Scientist: The site on this DUF4276 domain-containing protein from Bacillales is mostly helical, with aromatic side chains set among charged ones. How does a nanobody cover the greasy parts without stranding charges away from water?

The target is: MTTRSLKVLIYGEGPTDIGTVDPSGTWDKGCIVKLIERINSNVQLDFISPPRKEEISHIPIIPIRGRKKFRGHGAIINKLVLYGRKKHFNYDLVIYYGDTDKEAGAKNTRLNAKKESEEAYRQAFEAFDFFQVNGIPVIPLRMLESWLLADPNSFAQAFRRHIQLPNDPEYLWGDKHNPSSNYPKHVLKRVLSQLNQVPSNITFCQIVEHMDLETLKRRCPISFSPFINCAQDKIK

The starting nanobody is: EVQLVESGGGLVQTGDSLRLSCAASGSTYFKWSRAWFRQAPGKQRELVARVTFSGRTEYADFAKVRFTISRDTAKQTVYLQMSSLRPEDTAVYYCAVDFLGKRYWGQGTQVTVSS

Predicted starting complex, target first:
């Protein structure tokens, strides 16, 4: 069986979820990359080492039409694509991981959550379309930890113990400064502590290795489904 | 969550014009990629025209001169204006939207062009 290979340019803002690149260029792949690699076992992904934020931050945002410019996630994709062109990279696919770590507030309503996710993905798709690149946006509604909390069987397989997880992982929210709150990072930390584990790239990759993607689509339909639908369409 | 309803099909003569409409509900319709496809009996469904995510229009070669895709933001509706219709344009015409990484289809509207 011949495995198809795709060359991939990837970037995500914020710490560590796609992994870290040291000044020498060595890349320690993060759990998002491991998740993406699981989408189609018949396709090998050959990643270009992701740029550091400093390598793209100065790249200007260009106008879409007249004075209109890309905003939010679209602006970052603009910088990433122009970076790739400046470096003369040859790639089949662009993957953008969105950093949506927000400070505030009360739990979102389902309607507001859908609107926020739709707008985030729309911004990304607009930019990919404008630059005519084959792109996959990866944009958790609030943060990745909500996706990590979606499949109890992934924990059972990774850590060999059954554990109860929240019913609505995408709607977890709370005070980031109160470790007992429903802030998703705090919830995940408490769940892992019950399993004698700590949050780390290693434990996140173990969870991702065992995730059932259909369970994630069902349990995180607002932000995981747009990602996985696009990814399954593009990674062939 | 996204529902597409096509209308405006029918039986017309060679050389006539026809305007197809596609209304969408449940989301901000005009900001998402919209397309018209068609499928003649025994043939594969083929692109006719698209308005892309960035607002560009794209046309199949057979449609570039005779067909125009447009939209009305007030009515959340996309149109396909077809001119100089020919018998080979006979097909079921489908509206499509690319929404959150997935393509959704309407029920289709029949266009029949007689000699």
């Amino acid at each position: 069986m011949t495995t198809r290979s795709l060359k991939v340019l990837i970037y995500g803002e914020g710490p560590t979820d796609i992994g870290t690149v040291d000044p020498s260029g060595t890349w320690d792949k993060g759990c998002i990359v491991k998740l993406i690699e699981r989408i189609n076992s018949n396709v090998q992904l050959d990643f270009i080492s992701p740029p550091r934020k400093e390598e793209i931050s100065h790249i200007p945002i260009i106008p879409i039409r007249g004075r209109k410019k890309f905003r939010g996630h679209g602006a970052i994709i603009n910088k990433l694509v122009l970076y790739g062109r400046k470096k003369h990279f040859n790639y089949d696919l662009v993957i953008y991981y969105g950093d949506t770590d927000k400070e505030a507030g009360a739990k979102n309503t389902r309607l507001n959550a859908k609107k926020e996710s739709e707008e985030a993905y729309r911004q990304a798709f607009e930019a990919f379309d404008f630059f005519q690149v084959n792109g996959i946006p990866v944009i958790p509604l609030r943060m990745l930890e909500s996706w990590l909390l979606a499949d109890p069987n992934s924990f059972a397989q990774a850590f060999r113990r059954h554990i109860q997880l929240p019913n609505d992982p995408e709607y977890l929210w709370g005070d980031k400064h109160n470790p007992s709150s429903n802030y998703p990072k705090h919830v995940l930390k408490r769940v892992l502590s019950q399993l004698n584990q700590v949050p780390s790239n290693i434990t996140f990759c173990q969870i991702v290795e065992h995730m059932d993607l259909e369970t994630l689509k069902r349990r995180c339909p607002i932000s995981f489904s747009p990602f996985i639908n696009c990814a399954q369409d593009k990674i062939k | 969550e996204v529902q597409l309803v096509e209308s405006g099909g029918g039986l017309v003569q060679t050389g006539d014009s026809l305007r197809l409409s596609c209304a969408a509900s449940g989301s901000t319709y005009f900001k998402w990629s919209r397309a018209w496809f068609r499928q003649a009996p025994g043939k594969q469904r083929e692109l006719v025209a698209r308005v892309t995510f960035s607002g560009r229009t794209e046309y199949a070669d057979f449609a570039k001169v005779r067909f125009t895709i447009s939209r009305d933001t007030a009515k959340q509706t996309v149109y396909l204006q077809m001119s100089s219709l020919r018998p080979e344009d006979t097909a079921v015409y489908y509206c499509a939207v690319d929404f959150l990484g997935k393509r959704y289809w309407g029920q289709g509207t029949q266009v029949t062009v007689s000699s």

Colleague: Every structure and binding change here is a computational prediction, not an observation. Numbering runs sequentially along each chain, with no antibody scheme. At the start, the binder's CDR1 meets the target's Arg122 and Phe125, CDR2 gathers around Asp129, and CDR3 reaches Glu118, Tyr121 and Pro226.

Scientist: The first variant has S54G, F99H and K102G. The binder's Ser54 hydrogen-bonds to the target's Asp129 and touches Phe130, Phe99 rests on Glu118, and Lys102 grazes Asn229. What happens?

Colleague: Predicted affinity falls sharply, and the starting design remains the incumbent. No reliable bound arrangement emerges. Losing the serine hydroxyl may matter, but the swaps can't be separated.

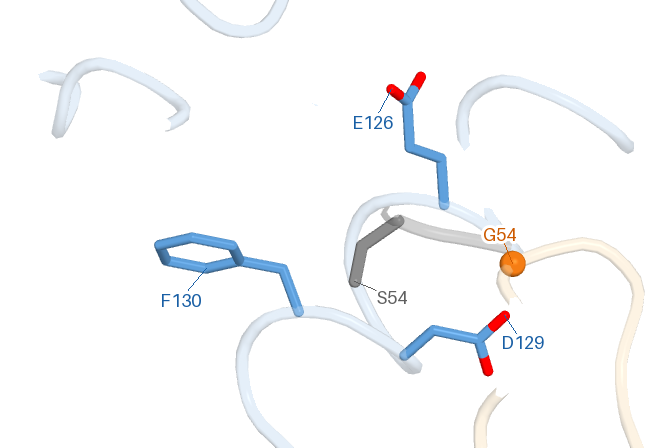
S54G near the target's Glu126, Asp129 and Phe130, with the old side chain gray, the new one orange and target residues blue. In every panel, a dashed line is a polar contact in that particular model; the text goes by what most predictions agree on, which may be fewer bonds.

Scientist: What about S54G with K31R? The binder's Lys31 lies against the target's Arg122, a like charge.

Colleague: This pair is predicted to impair binding greatly, again without a trustworthy placement. Arginine keeps the positive charge, so it presumably relieves no repulsion. S54G is common to both losses, which makes it a suspect.

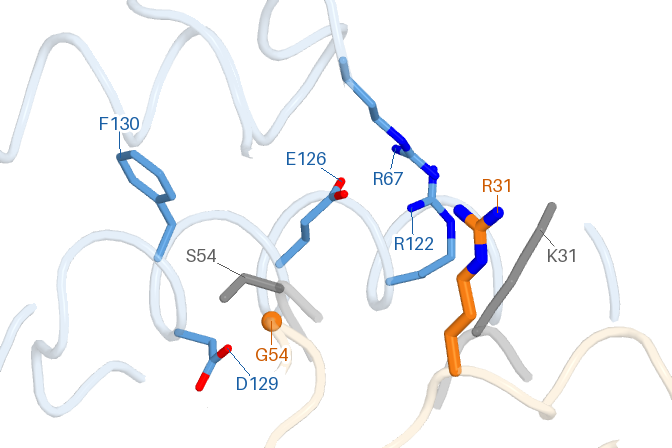
S54G and K31R, with the target's Arg67, Arg122, Glu126, Asp129 and Phe130.

Scientist: Next come Y29L, F30S and F53Y. The binder's Tyr29 and Phe30 have no lasting target contact, while Phe53 covers Phe125 and Asp129 and hydrogen-bonds to the latter through the backbone.

Colleague: Predicted affinity rises substantially, and all three swaps enter the incumbent. Tyr53 covers the same residues without that hydrogen bond, and Leu29 and Ser30 stay clear of the target. The contacts don't explain the gain. Tyrosine may suit an aromatic patch with an acidic rim, or CDR1 may adopt a more favorable shape.

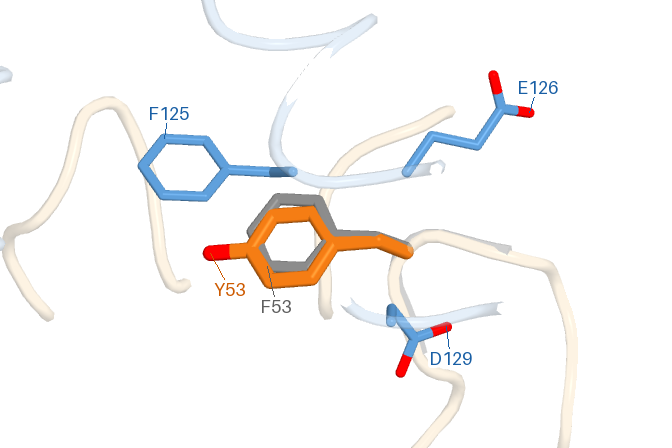
F53Y beside the target's Phe125, Glu126 and Asp129.

Scientist: On that design, take T52M, Y53W and R56G. The binder's Thr52 hydrogen-bonds to Asp129, Tyr53 lies over it and Phe125, and Arg56 forms a salt bridge with it while touching the target's Gln132.

Colleague: These are predicted to diminish binding severely, so the incumbent stands. The complex can't be placed with confidence. Plausibly, removing a hydroxyl and a positive charge leaves Asp129 short of partners, and tryptophan may add crowding.

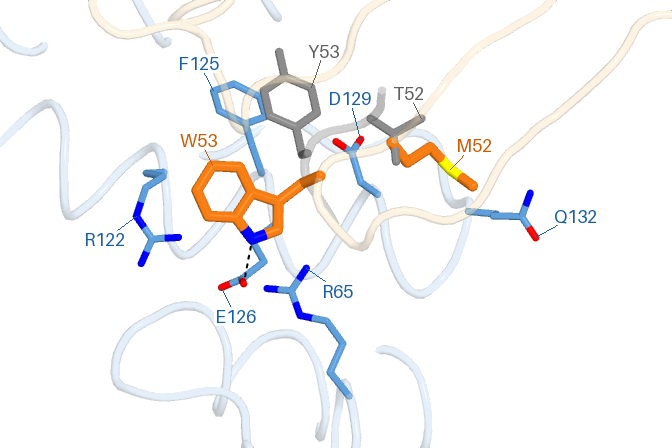
Y53W and T52M, with target residues including Phe125, Glu126, Asp129 and Gln132.

Scientist: And S30F, F99Y and G101F? The binder's Ser30 is off the interface, Phe99 rests on Glu118, and Gly101 skims Phe125, Pro226, Asn229 and Cys230.

Colleague: A large decrease in predicted affinity follows, and none is kept. Phe30 finds no partner, Tyr99 adds a hydrogen bond to Glu118, and Phe101 presses against the target's Phe125, Asn229, Cys230, Asp233 and Lys234. But the binder's Trp32 loses Tyr121 and Phe125, and Leu100 loses Tyr121. The new ring at 101 may wedge its neighbors away, so added contacts need not mean a better fit.

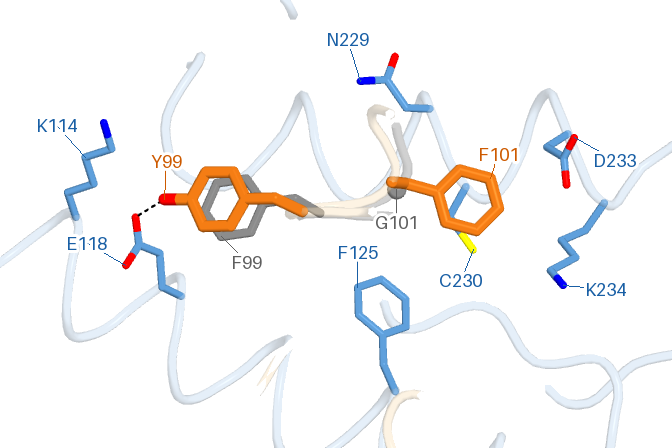
G101F and F99Y, with target residues including Glu118, Phe125, Asn229 and Cys230.

Scientist: Suppose F99Y comes with Y53V instead. The outgoing rings touch the target's Glu118 and its Phe125 and Asp129, respectively.

Colleague: That variant is predicted to improve binding and becomes the incumbent. Tyr99 again hydrogen-bonds to Glu118, a sensible use of a hydroxyl beside a carboxylate. Val53 touches Phe125, Glu126 and Asp129, and Thr52 settles against Asp129, though Trp32 loses Tyr121. Neither swap can claim the gain alone, but position 53 apparently works without a ring.

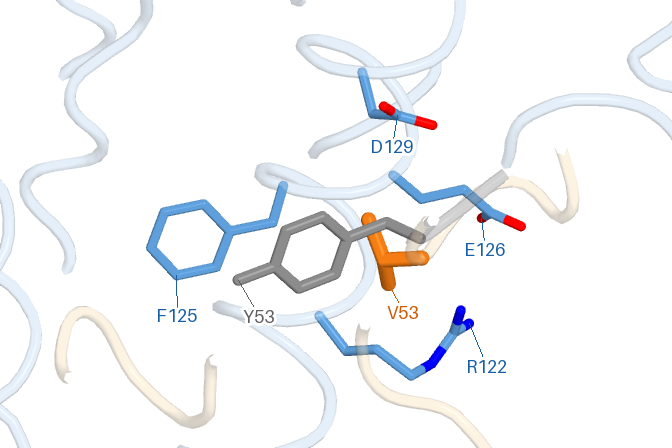
Y53V among the target's Arg122, Phe125, Glu126 and Asp129.

Scientist: How about K31R, R56S and L100K? The binder's Lys31 leans on Arg122, Arg56 pairs with Asp129 and touches Gln132, and Leu100 nestles against Glu118, Tyr121 and Pro226.

Colleague: Predicted affinity drops steeply, leaving the incumbent unchanged. There is no dependable complex to inspect. Serine can't supply the salt bridge, and lysine, despite the nearby glutamate, probably suits the nonpolar surfaces of Tyr121 and Pro226 less well than leucine.

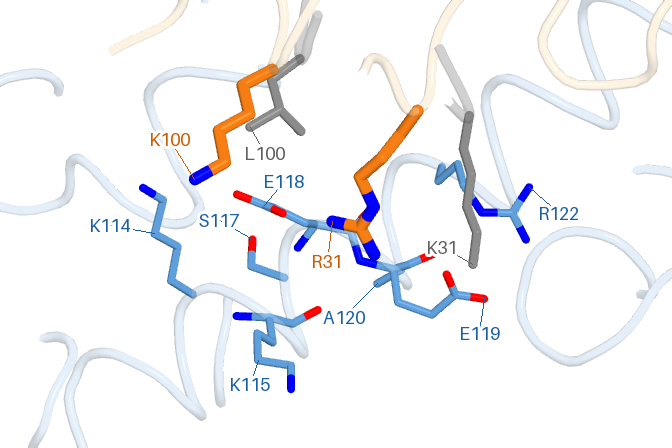
L100K and K31R laid onto the earlier design's pose, with target residues including Glu118 and Arg122.

Scientist: Now V53I, S54G and Y99L. The binder's Val53 touches Phe125, Glu126 and Asp129, Ser54 hydrogen-bonds to Asp129, and Tyr99 to Glu118.

Colleague: Together they are predicted to impair binding, and the incumbent stays. Ile53 keeps Phe125 and Glu126 and makes a backbone hydrogen bond to Asp129. However, Gly54 only brushes the target's Arg65 and Glu126, and Leu99 loses hold altogether. Thr52's hydrogen bond and Arg56's salt bridge and Gln132 contact also disappear. Polar anchoring seems to weaken in both loops.

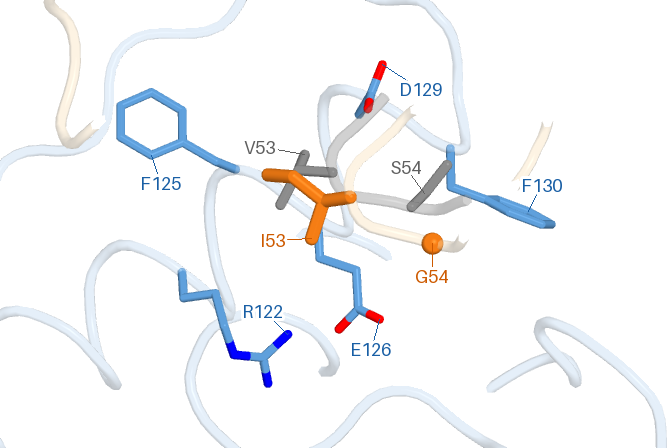
V53I and S54G, with the target's Arg122, Phe125, Glu126, Asp129 and Phe130.

Scientist: Then V53Y, S54D and G55D? The binder's Val53 and Ser54 sit against Asp129 and its neighbors as before, and Gly55 has no stable contact.

Colleague: These are predicted to boost binding, giving a new incumbent. Tyr53 covers Phe125, Glu126 and Asp129. Asp54 touches the target's Ile64 and Glu126, despite lying near the like charges of Glu126 and Asp129, and Asp55 makes a backbone hydrogen bond to the target's Arg65. The binder's Arg50 takes over the Asp129 salt bridge from Arg56, while Thr52 loses its grip there. I infer that the loop contacts and the new pairing outweigh the repulsion.

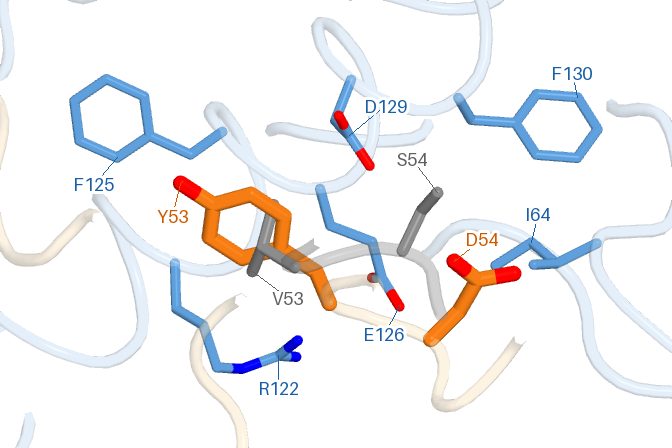
S54D and V53Y, with target residues including Ile64, Phe125, Glu126 and Asp129.

Scientist: From there, consider K31F, D55H and K102Q. The binder's Lys31 touches Arg122, Asp55 bonds to Arg65, and Lys102 just reaches Asn229.

Colleague: Predicted affinity decreases markedly, so these are dropped. The nanobody docks differently, with Phe31 against the target's Arg67 and neither His55 nor Gln102 holding a contact. Losing the Arg65 link may contribute, but the changed arrangement makes blame hard to assign.

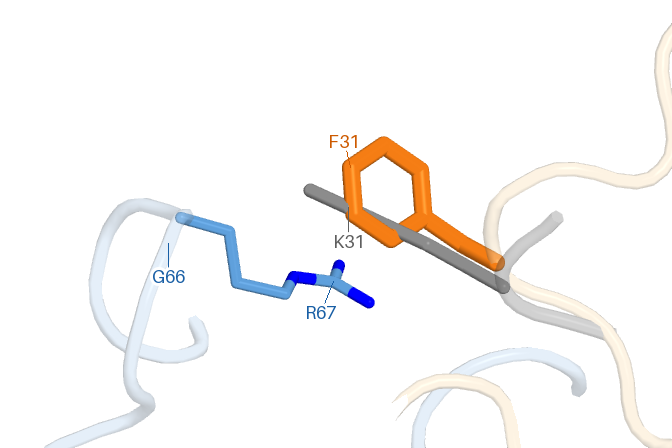
K31F with the old binder laid onto the new pose, beside the target's Gly66 and Arg67.

Scientist: What do R50N and T52Y do? The binder's Arg50 holds the Asp129 salt bridge, and Thr52 now only grazes that residue.

Colleague: They are predicted to diminish binding greatly, and the incumbent holds. No convincing complex forms in the prediction. Asparagine is shorter and neutral, so Asp129 likely loses its countercharge, and tyrosine may be too large at 52.

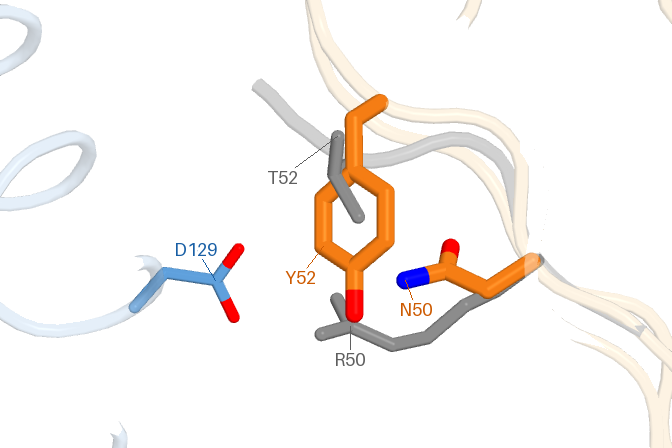
R50N and T52Y laid onto the earlier design's pose, near the target's Asp129.

Scientist: Y53F, D54S and D55G restore the starting CDR2. At present the binder's Tyr53 covers Phe125, Glu126 and Asp129, Asp54 touches Ile64 and Glu126, and Asp55 bonds to Arg65.

Colleague: Predicted affinity falls, and the incumbent keeps its loop. Ser54 regains its Asp129 hydrogen bonds and Phe130 contact, but Phe53 lacks Glu126, and Gly55 merely brushes Asp129. Reaching the target's Ile64 and Arg65 appears worth more than serine's bonds, though this compares the three residues as a set.

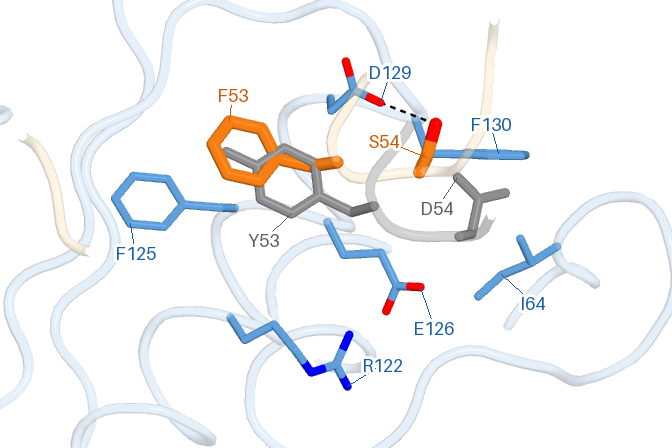
D54S and Y53F, with target residues including Ile64, Phe125, Glu126, Asp129 and Phe130.

Scientist: And T28D, T52S and E58T? The binder's Thr28 and Glu58 make no persistent contact, and Thr52 skims Asp129.

Colleague: Mild as they look, they are predicted to impair binding heavily and aren't adopted. Asp28 grazes Glu118, Ser52 still skims Asp129, and Thr58 stays clear. Arg56 regains its salt bridge and Asp54 moves away from Asp129's charge, yet Tyr53 loses Phe125 and Asp54 loses Ile64. Perhaps these peripheral residues help position CDR2.

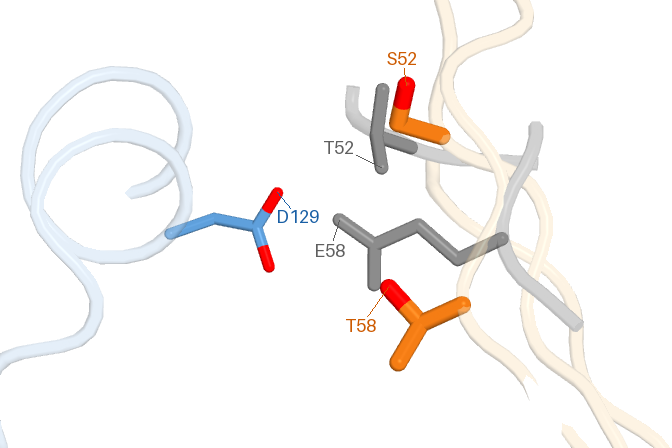
T52S and E58T, with the target's Asp129.

Scientist: What of K31R with G101P? The binder's Lys31 rests on Arg122, and Gly101 shares a backbone-to-backbone hydrogen bond with the target's Cys230.

Colleague: Predicted affinity decreases drastically, with no credible docking, and the incumbent remains. Proline has no amide hydrogen and restricts the backbone, either of which could break that bond. K31R accompanies a large loss each time it appears, but never comes alone.

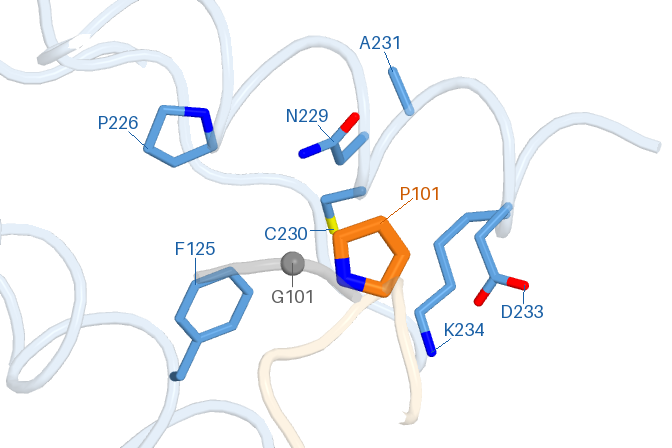
G101P laid onto the earlier design's pose, with target residues including Phe125, Pro226, Asn229 and Cys230.

Scientist: Which design comes out best overall?

Colleague: The one carrying Y29L, F30S, F53Y, S54D, G55D and F99Y. Its predicted affinity is far above the start's, and its interface is modelled with confidence.

Its sequence is: EVQLVESGGGLVQTGDSLRLSCAASGSTLSKWSRAWFRQAPGKQRELVARVTYDDRTEYADFAKVRFTISRDTAKQTVYLQMSSLRPEDTAVYYCAVDYLGKRYWGQGTQVTVSS

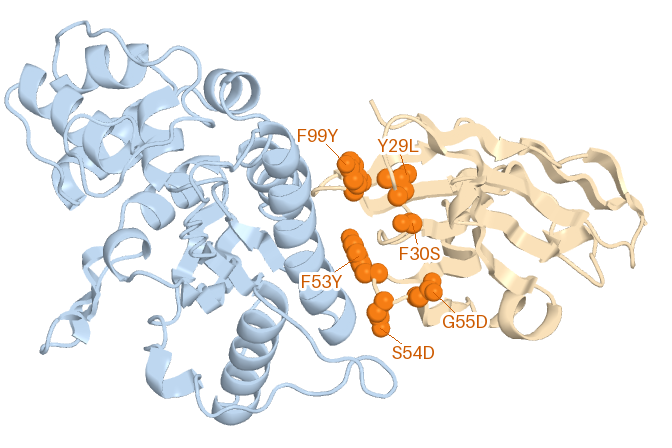
The whole final complex, with the target pale blue, the binder pale orange and side chains that differ from the start as orange spheres.

Scientist: So what does this target want from a binder?

Colleague: The predictions favor nonpolar cover with polar anchors around it. The binder's Trp32 and Tyr53 cover the target's Phe125, with valine also workable at 53, and Leu100 fits against Tyr121 and Pro226. The target's Asp129 is best paired with an arginine, here Arg50, and Glu118 with a hydrogen-bond donor such as Tyr99. Binder aspartates at 54 and 55, alongside Tyr53, reach Ile64 and Arg65, while Gly101 lets the backbone meet Cys230.

The predictions also favor keeping Lys31 and Thr52, and avoiding glycine at 54, bulk or proline at 101, lysine at 100 and the removal of whichever arginine pairs with Asp129. Since every variant combines swaps, those preferences are firmer for the combinations than for any single residue.